The target was a winged helix-turn-helix transcriptional regulator from Streptomyces: MIGRRWTGSVVQAAGQGARRFSEYRAMIEGISDRLLSQRLKELEAAGLIDRAVVPSTPVQILYQLTPDGQALVDALLPLAQWSQRRSGYRGGSRLPAA

The starting binder was an antibody Fv: VH: QVQLQESGPGLVKPSETLSLTCTVSGFSISGKQQHWVRQAPGKGLEWLGVIGKYITIEYNTPFTSRLTISVDTSKNQFSLKLSSVTAADTAVYYCARGFGQASNHWGQGTLVTVSS VL: EIVLTQSPDFQSVTPKEKVTITCRASQSVRYYLHWYQQKPDQSPKLLIKHVSILQSGIPSRFSGSGSGTDFTLTINSLEAEDAATYYCQQNYIYPFTFGQGTKLEIK

Computed backbone of the complex, before any changes:
Amino acid sequence: MIGRRWTGSVVQAAGQGARRFSEYRAMIEGISDRLLSQRLKELEAAGLIDRAVVPSTPVQILYQLTPDGQALVDALLPLAQWSQRRSGYRGGSRLPAA
Amino acid sequence: QVQLQESGPGLVKPSETLSLTCTVSGFSISGKQQHWVRQAPGKGLEWLGVIGKYITIEYNTPFTSRLTISVDTSKNQFSLKLSSVTAADTAVYYCARGFGQASNHWGQGTLVTVSS
Amino acid sequence: EIVLTQSPDFQSVTPKEKVTITCRASQSVRYYLHWYQQKPDQSPKLLIKHVSILQSGIPSRFSGSGSGTDFTLTINSLEAEDAATYYCQQNYIYPFTFGQGTKLEIK
Repeated sequence: MIGRRWTGSVVQAAGQGARRFSEYRAMIEGISDRLLSQRLKELEAAGLIDRAVVPSTPVQILYQLTPDGQALVDALLPLAQWSQRRSGYRGGSRLPAA
Repeated sequence: QVQLQESGPGLVKPSETLSLTCTVSGFSISGKQQHWVRQAPGKGLEWLGVIGKYITIEYNTPFTSRLTISVDTSKNQFSLKLSSVTAADTAVYYCARGFGQASNHWGQGTLVTVSS
Repeated sequence: EIVLTQSPDFQSVTPKEKVTITCRASQSVRYYLHWYQQKPDQSPKLLIKHVSILQSGIPSRFSGSGSGTDFTLTINSLEAEDAATYYCQQNYIYPFTFGQGTKLEIK
């Protein structure tokens, strides 16, 4: 599941605070609306994202991490940080000084 | 080490605009969201709104006509403007992040008094 | 809007006793309920997220339970340093809301 195309990006966007469909779309460059909708449904079925419908004017539809989804994000954070450091790591001249 | 620091005038006259800045250090605010919360003296916490680079701005219902929240990623800053203030807007104002998210950080808060 | 109602508003408590604070939501927030501690002249501090997940650095005497509309924060053996005001907060739907607070004092 997590290794599917775009699934990691959707989980990451949720971890960064995306809730509305348009927010996910804005955070995930290149994803189609159809594919984003499909990934959100898959993550909801897996218990990692909840869909809430708020009967307001206008109606709010929110997609947010469940406790399990948040635990996944928390578990992936050290790996993402390690990966970011390695891609930017310059044991010589490859990493510019800040 | 994430740090949030509110700044702005401590005294604002009635009917004027309260203007605050939250400066963030220790990380980039790009891709992050920020909340504003206030607390009147001796009272409870009141959520005002949220903003982020790709986040639709949300305001608490009573403030939709008076509150503007903005972000300047180049300065790593969030801003709040509350127009037409009255004594009821006297409060400690906090910037905060991580409302139920992976991390939770609050600024130290800044007291704003609305008085003649 | 979801209204969170805490009980009690105020409690004076003997050290080492068990303290229970309740939070009732006007509609289900499922498990999107969090607990904060605020000491005088300090910023709020997150104790528990998602009902029962104790945050790093928070003593194990704190625990949370509940779901849907009824939630409880428990302090199993009160310490003097626990004198503070406690807030529940929901982030299920906008606007996010806090309970009115429960002030704990030490006898």

All structures and binding effects described here were computed, and none was measured. Numbering is sequential along each chain rather than by an antibody scheme. Binder residues are marked VH or VL, and unmarked residues belong to the target.

The site spanned helices, strands and loops. VL Arg30, Tyr31 and Tyr32 converged on the target's Asp50, while CDR-L3 gathered around Arg19 and VL Lys49 formed a salt bridge with Asp74. CDR-H2 lay against Gly17, Glu23, Ala26 and Met27, with VH Glu58 paired to Arg20. Each variant was built on the working design, the best so far, and compared with it.

The first variant, VH F99T, replaced a CDR-H3 phenylalanine that had no stable target contact. In our computational screen, it was predicted to leave binding about the same. Threonine found no lasting partner either, and the substitution was dropped.

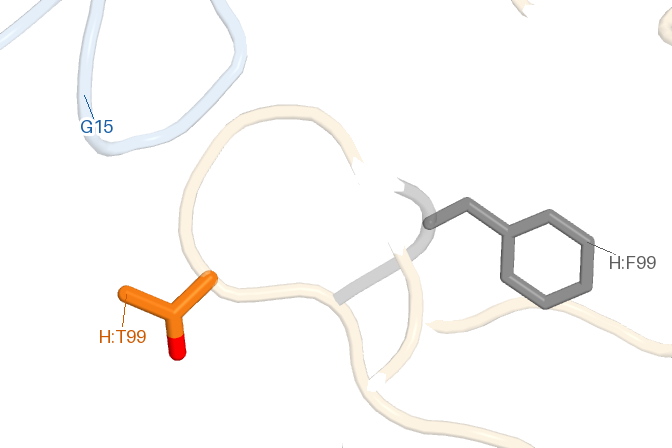
VH F99T is shown near target Gly15, with the old binder overlaid on the new pose, the old side chain gray, the new one orange and the target blue. Each close-up shows one of several predicted models, with close polar atoms joined by dashes; the discussion ignores those that don't recur across predictions.

VL R30Y replaced the CDR-L1 arginine that formed a salt bridge with Asp50. With this substitution in the binder, predicted binding weakened greatly. The complex could not be modelled reliably, so no new contacts could be read. A neutral ring cannot balance a carboxylate's charge, which may explain the loss.

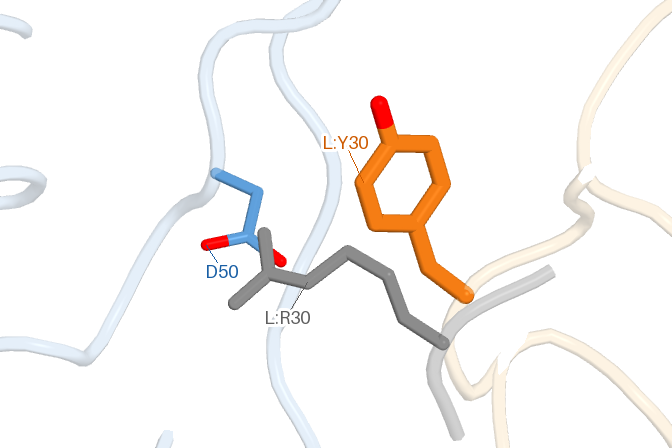
VL R30Y is shown beside target Asp50.

VH I55N/T56Y changed two CDR-H2 neighbours: the isoleucine rested on Gly17, Glu23 and Met27, and the threonine hydrogen-bonded to Glu23. The computed outcome for target engagement was a large loss, with no dependable binding arrangement. Lost packing or crowding by the larger ring could have been responsible, but neither substitution was tested alone.

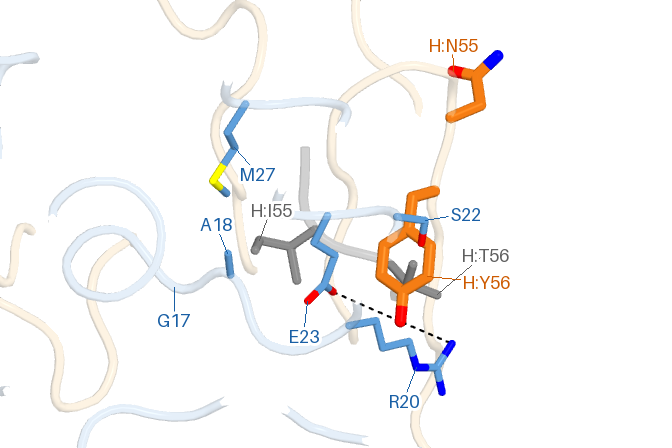
VH I55N/T56Y is shown with target residues including Gly17, Glu23 and Met27.

VL Y92F removed the hydroxyl from a CDR-L3 tyrosine that lay against Ala52 and made backbone hydrogen bonds to Arg19 and Gln64. Introduced into the binder, it gave an improved predicted affinity, and this variant became the working design. Phenylalanine kept the same contacts, while VL Arg30 gained packing against Ala52 and VH Thr56 lost its backbone bond to Glu23. These small shifts did not clearly explain the gain.

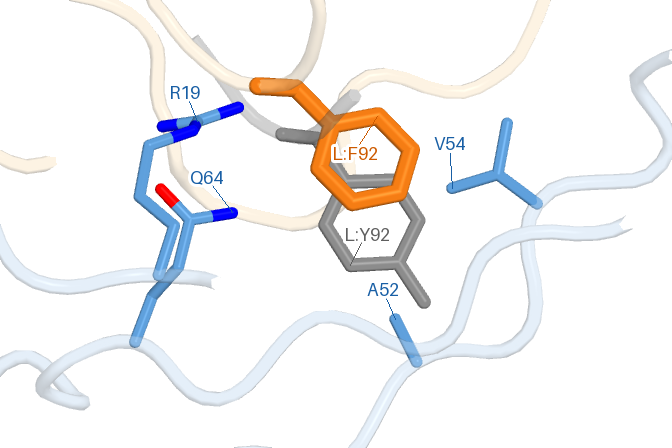
VL Y92F is shown with target Arg19, Ala52, Val54 and Gln64.

VH F27K/R97Y altered two residues that met the target's terminal Ala98, the CDR-H1 phenylalanine by packing and the CDR-H3 arginine by a hydrogen bond to its backbone. The screen predicted essentially unchanged binding, and the pair was set aside. Neither new residue held on to the target, suggesting that contacts with this tail were worth little.

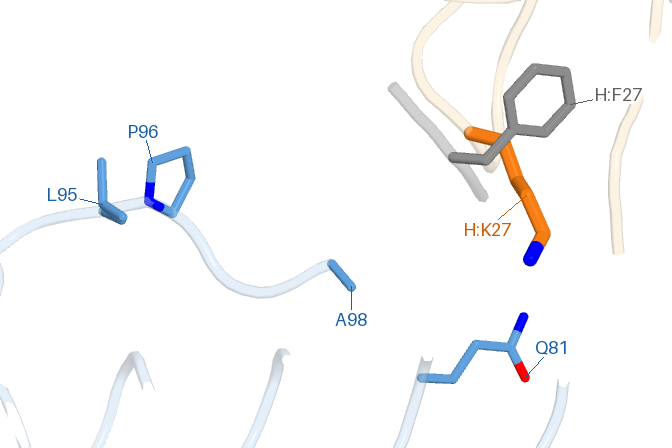
VH F27K is shown with target Gln81, Leu95, Pro96 and Ala98.

VL F92R replaced the newly installed phenylalanine, which touched Ala52 and bonded through its backbone to Arg19 and Gln64. With arginine there, modelled binding stayed about the same, so phenylalanine remained. Arginine kept the Ala52 and Gln64 contacts and added a salt bridge to Asp50, but the Arg19 bond disappeared, as did the bond from VL Tyr32 to Asp50. The gains and losses may have cancelled.

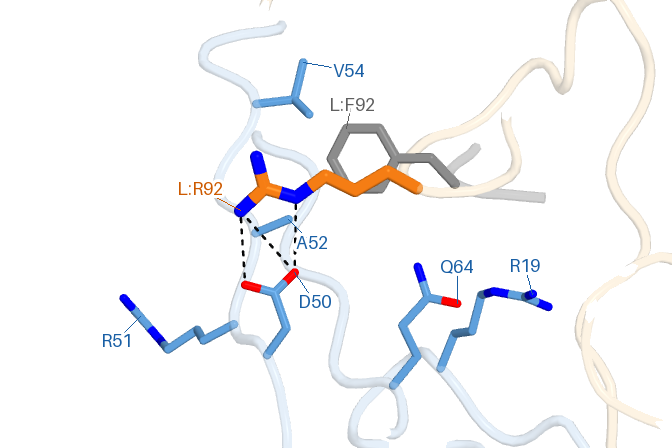
VL F92R is shown with target residues including Arg19, Asp50, Ala52 and Gln64.

VH F27Y added a hydroxyl to the ring resting on Ala98. The predicted outcome for engagement was no real change, and the variant was not kept. Tyrosine made no persistent contact, again suggesting that the tail was dispensable.

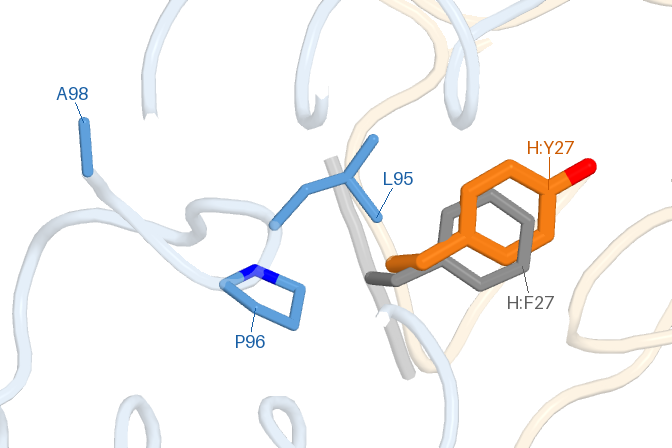
VH F27Y is shown near target Leu95, Pro96 and Ala98.

VL Y94K exchanged a CDR-L3 tyrosine that leaned against Arg19. In the binder, it compromised predicted affinity and was discarded. Lysine brought a positive charge close to Arg19, so repulsion probably replaced favourable packing between a ring and the arginine.

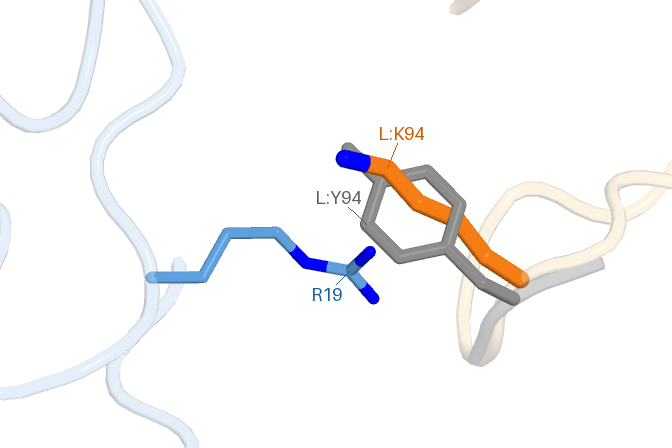
VL Y94K is shown beside target Arg19.

VH S28E/A102I changed a CDR-H1 serine without a stable contact and a CDR-H3 alanine that only grazed Gly15, Gln70, Val73, Asp74 and Leu77. The pair was predicted to leave binding much as it was. Glutamate brushed Gln84 and isoleucine settled against Leu77, apparently adding too little to matter, and neither was retained.

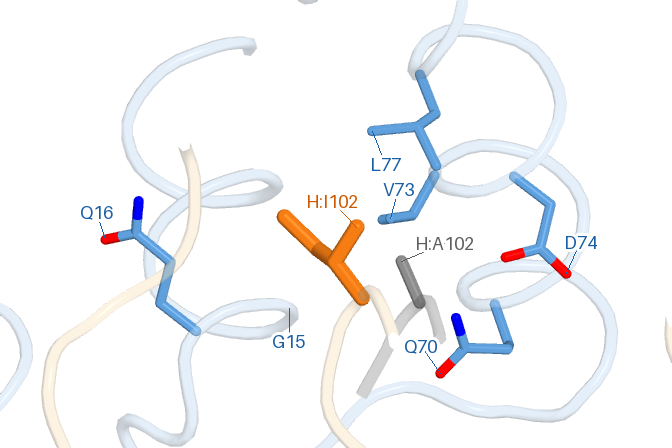
VH A102I is shown with target residues including Gly15, Val73, Asp74 and Leu77.

VH F27S put a small polar side chain in place of the ring on Ala98. When it was introduced, computed binding stayed about level, and the working design stood. Serine had no regular partner, making it the third replacement here to give up the tail without evident cost.

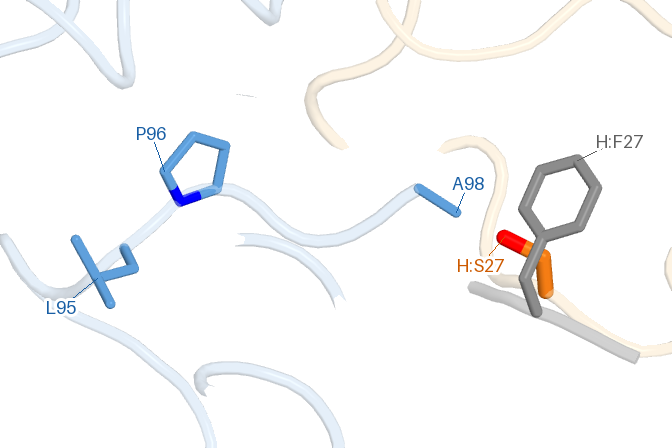
VH F27S is shown near target Leu95, Pro96 and Ala98.

VH R97H changed only the arginine bonded to the backbone of Ala98. The modelled outcome was no appreciable change, so arginine stayed. Histidine scarcely reached Ala98, implying that the hydrogen bond had contributed little.

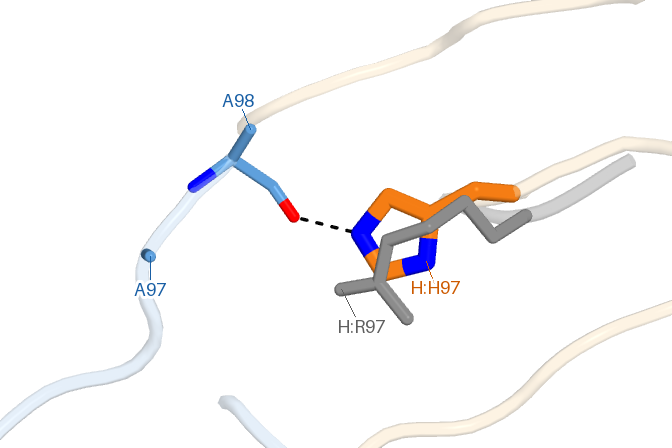
VH R97H is shown with target Ala97 and Ala98.

VH G31L/G52R gave side chains to two glycines, one in CDR-H1 that skimmed Gln16 and one in CDR-H2 with no consistent contact. Together they improved predicted affinity and joined the working design. The binder shifted on the target, with VH Leu31 against Gln84. VH Arg52 lay on Gly17, hydrogen-bonded to its backbone and formed a salt bridge with Glu23, despite the nearby positive charge of Arg20. Elsewhere, VH Phe27 reached Leu77 and Gln81, while VH Tyr54 left Ala26. Filling unused space probably helped, though the credit could not be divided between the substitutions.

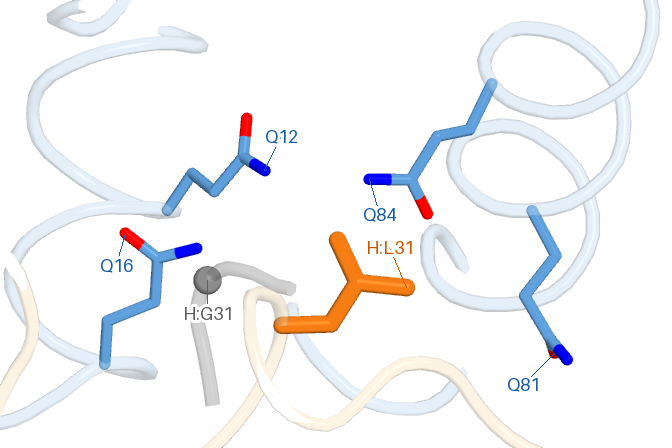
VH G31L is shown with target Gln12, Gln16, Gln81 and Gln84, with the old binder overlaid on the new pose.

VH R52H then replaced the arginine engaging Gly17 and Glu23. In the screen it was predicted to weaken binding, and arginine was kept. Histidine instead touched and hydrogen-bonded to Gln16. Being shorter and mostly neutral, it probably lacked the reach and charge to pair with Glu23.

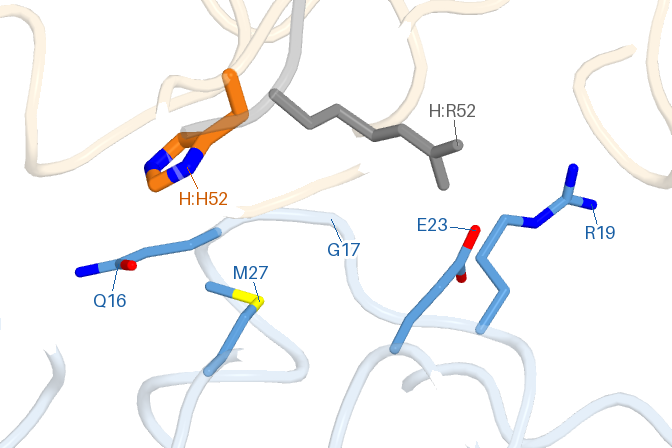
VH R52H is shown with target residues including Gln16, Gly17 and Glu23.

VH L31I/VL N91Q altered the leucine on Gln84 and a CDR-L3 asparagine whose backbone bonded to Arg19. With both introduced, binding was expected to stay about the same, and neither was adopted. Isoleucine still met Gln84, whereas glutamine only brushed Arg19 and Gln64. New contacts from VH Gln33 and VH Phe99 around Gly15 may have offset losses elsewhere, including a salt bridge from VH Lys32 to Asp74.

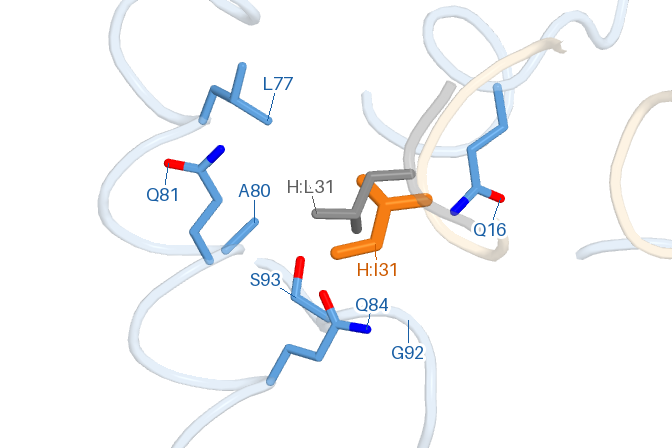
VH L31I is shown with target residues including Leu77, Ala80, Gln81 and Gln84.

VH K32Y replaced that CDR-H1 lysine, which still paired with Asp74 in the working design. The predicted outcome for engagement was an improvement, and the substitution was carried forward. Tyrosine lay against Leu77 and hydrogen-bonded to Gln81, both of which VH Phe27 released. VH Phe99 now met Gly15 and Val73, and VH Gln33 bonded to the Gly15 backbone. A ring with a polar tip seemed to suit this partly hydrophobic helix face better than a charge did.

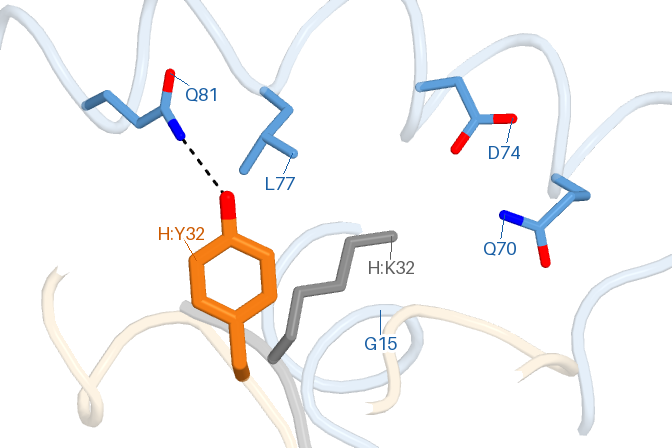
VH K32Y is shown with target residues including Asp74, Leu77 and Gln81.

VH Y54K changed a CDR-H2 tyrosine that had begun on Ala26 and Met27 but no longer held a stable contact. Introduced into the binder, it roughly conserved predicted affinity and was not taken up. Lysine also stayed clear of the target, which probably explained the tolerance.

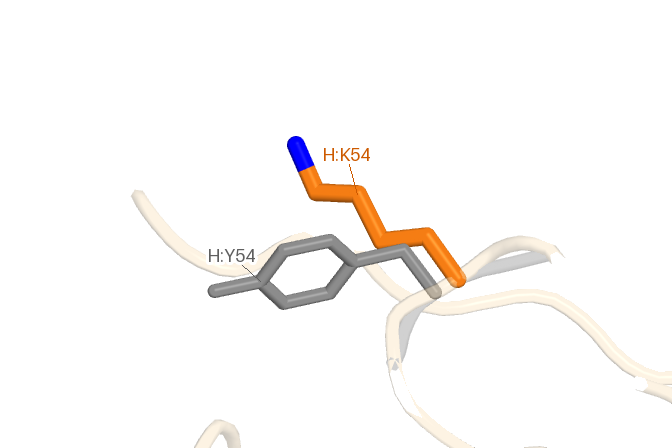
VH Y54K is shown with no target residue near enough to draw.

The best design combined VH G31L/K32Y/G52R with VL Y92F and was predicted to bind far better than the start, through a confidently modelled interface: VH: QVQLQESGPGLVKPSETLSLTCTVSGFSISLYQQHWVRQAPGKGLEWLGVIRKYITIEYNTPFTSRLTISVDTSKNQFSLKLSSVTAADTAVYYCARGFGQASNHWGQGTLVTVSS VL: EIVLTQSPDFQSVTPKEKVTITCRASQSVRYYLHWYQQKPDQSPKLLIKHVSILQSGIPSRFSGSGSGTDFTLTINSLEAEDAATYYCQQNFIYPFTFGQGTKLEIK

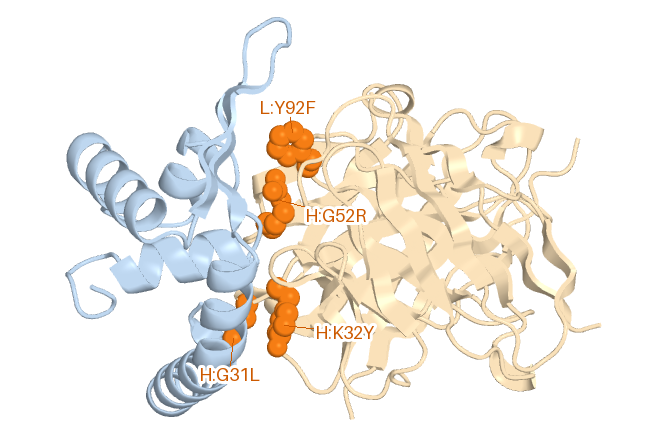
The whole final complex is shown with the target pale blue, the binder pale orange and the side chains that differ from the start as orange spheres.

Taken together, the predictions favoured a light chain that surrounded Asp50 with a positive VL Arg30 and the hydrogen-bonding VL Tyr31 and VL Tyr32, and that met Arg19 with the rings of VL Tyr94 and VL Phe96. At VL position 92, phenylalanine outperformed tyrosine, and arginine did about as well as phenylalanine. In the heavy chain, they favoured a long, positive side chain at VH position 52 for Glu23 and tyrosine at VH position 32 for Leu77 and Gln81, accompanied by an aliphatic residue at VH position 31 against Gln84. Contacts with the target's tail appeared to offer little. The changes to avoid were trading the charge of VL Arg30 for a ring, putting lysine beside Arg19 at VL position 94, shortening VH Arg52 to histidine, and introducing VH I55N/T56Y together beside Glu23.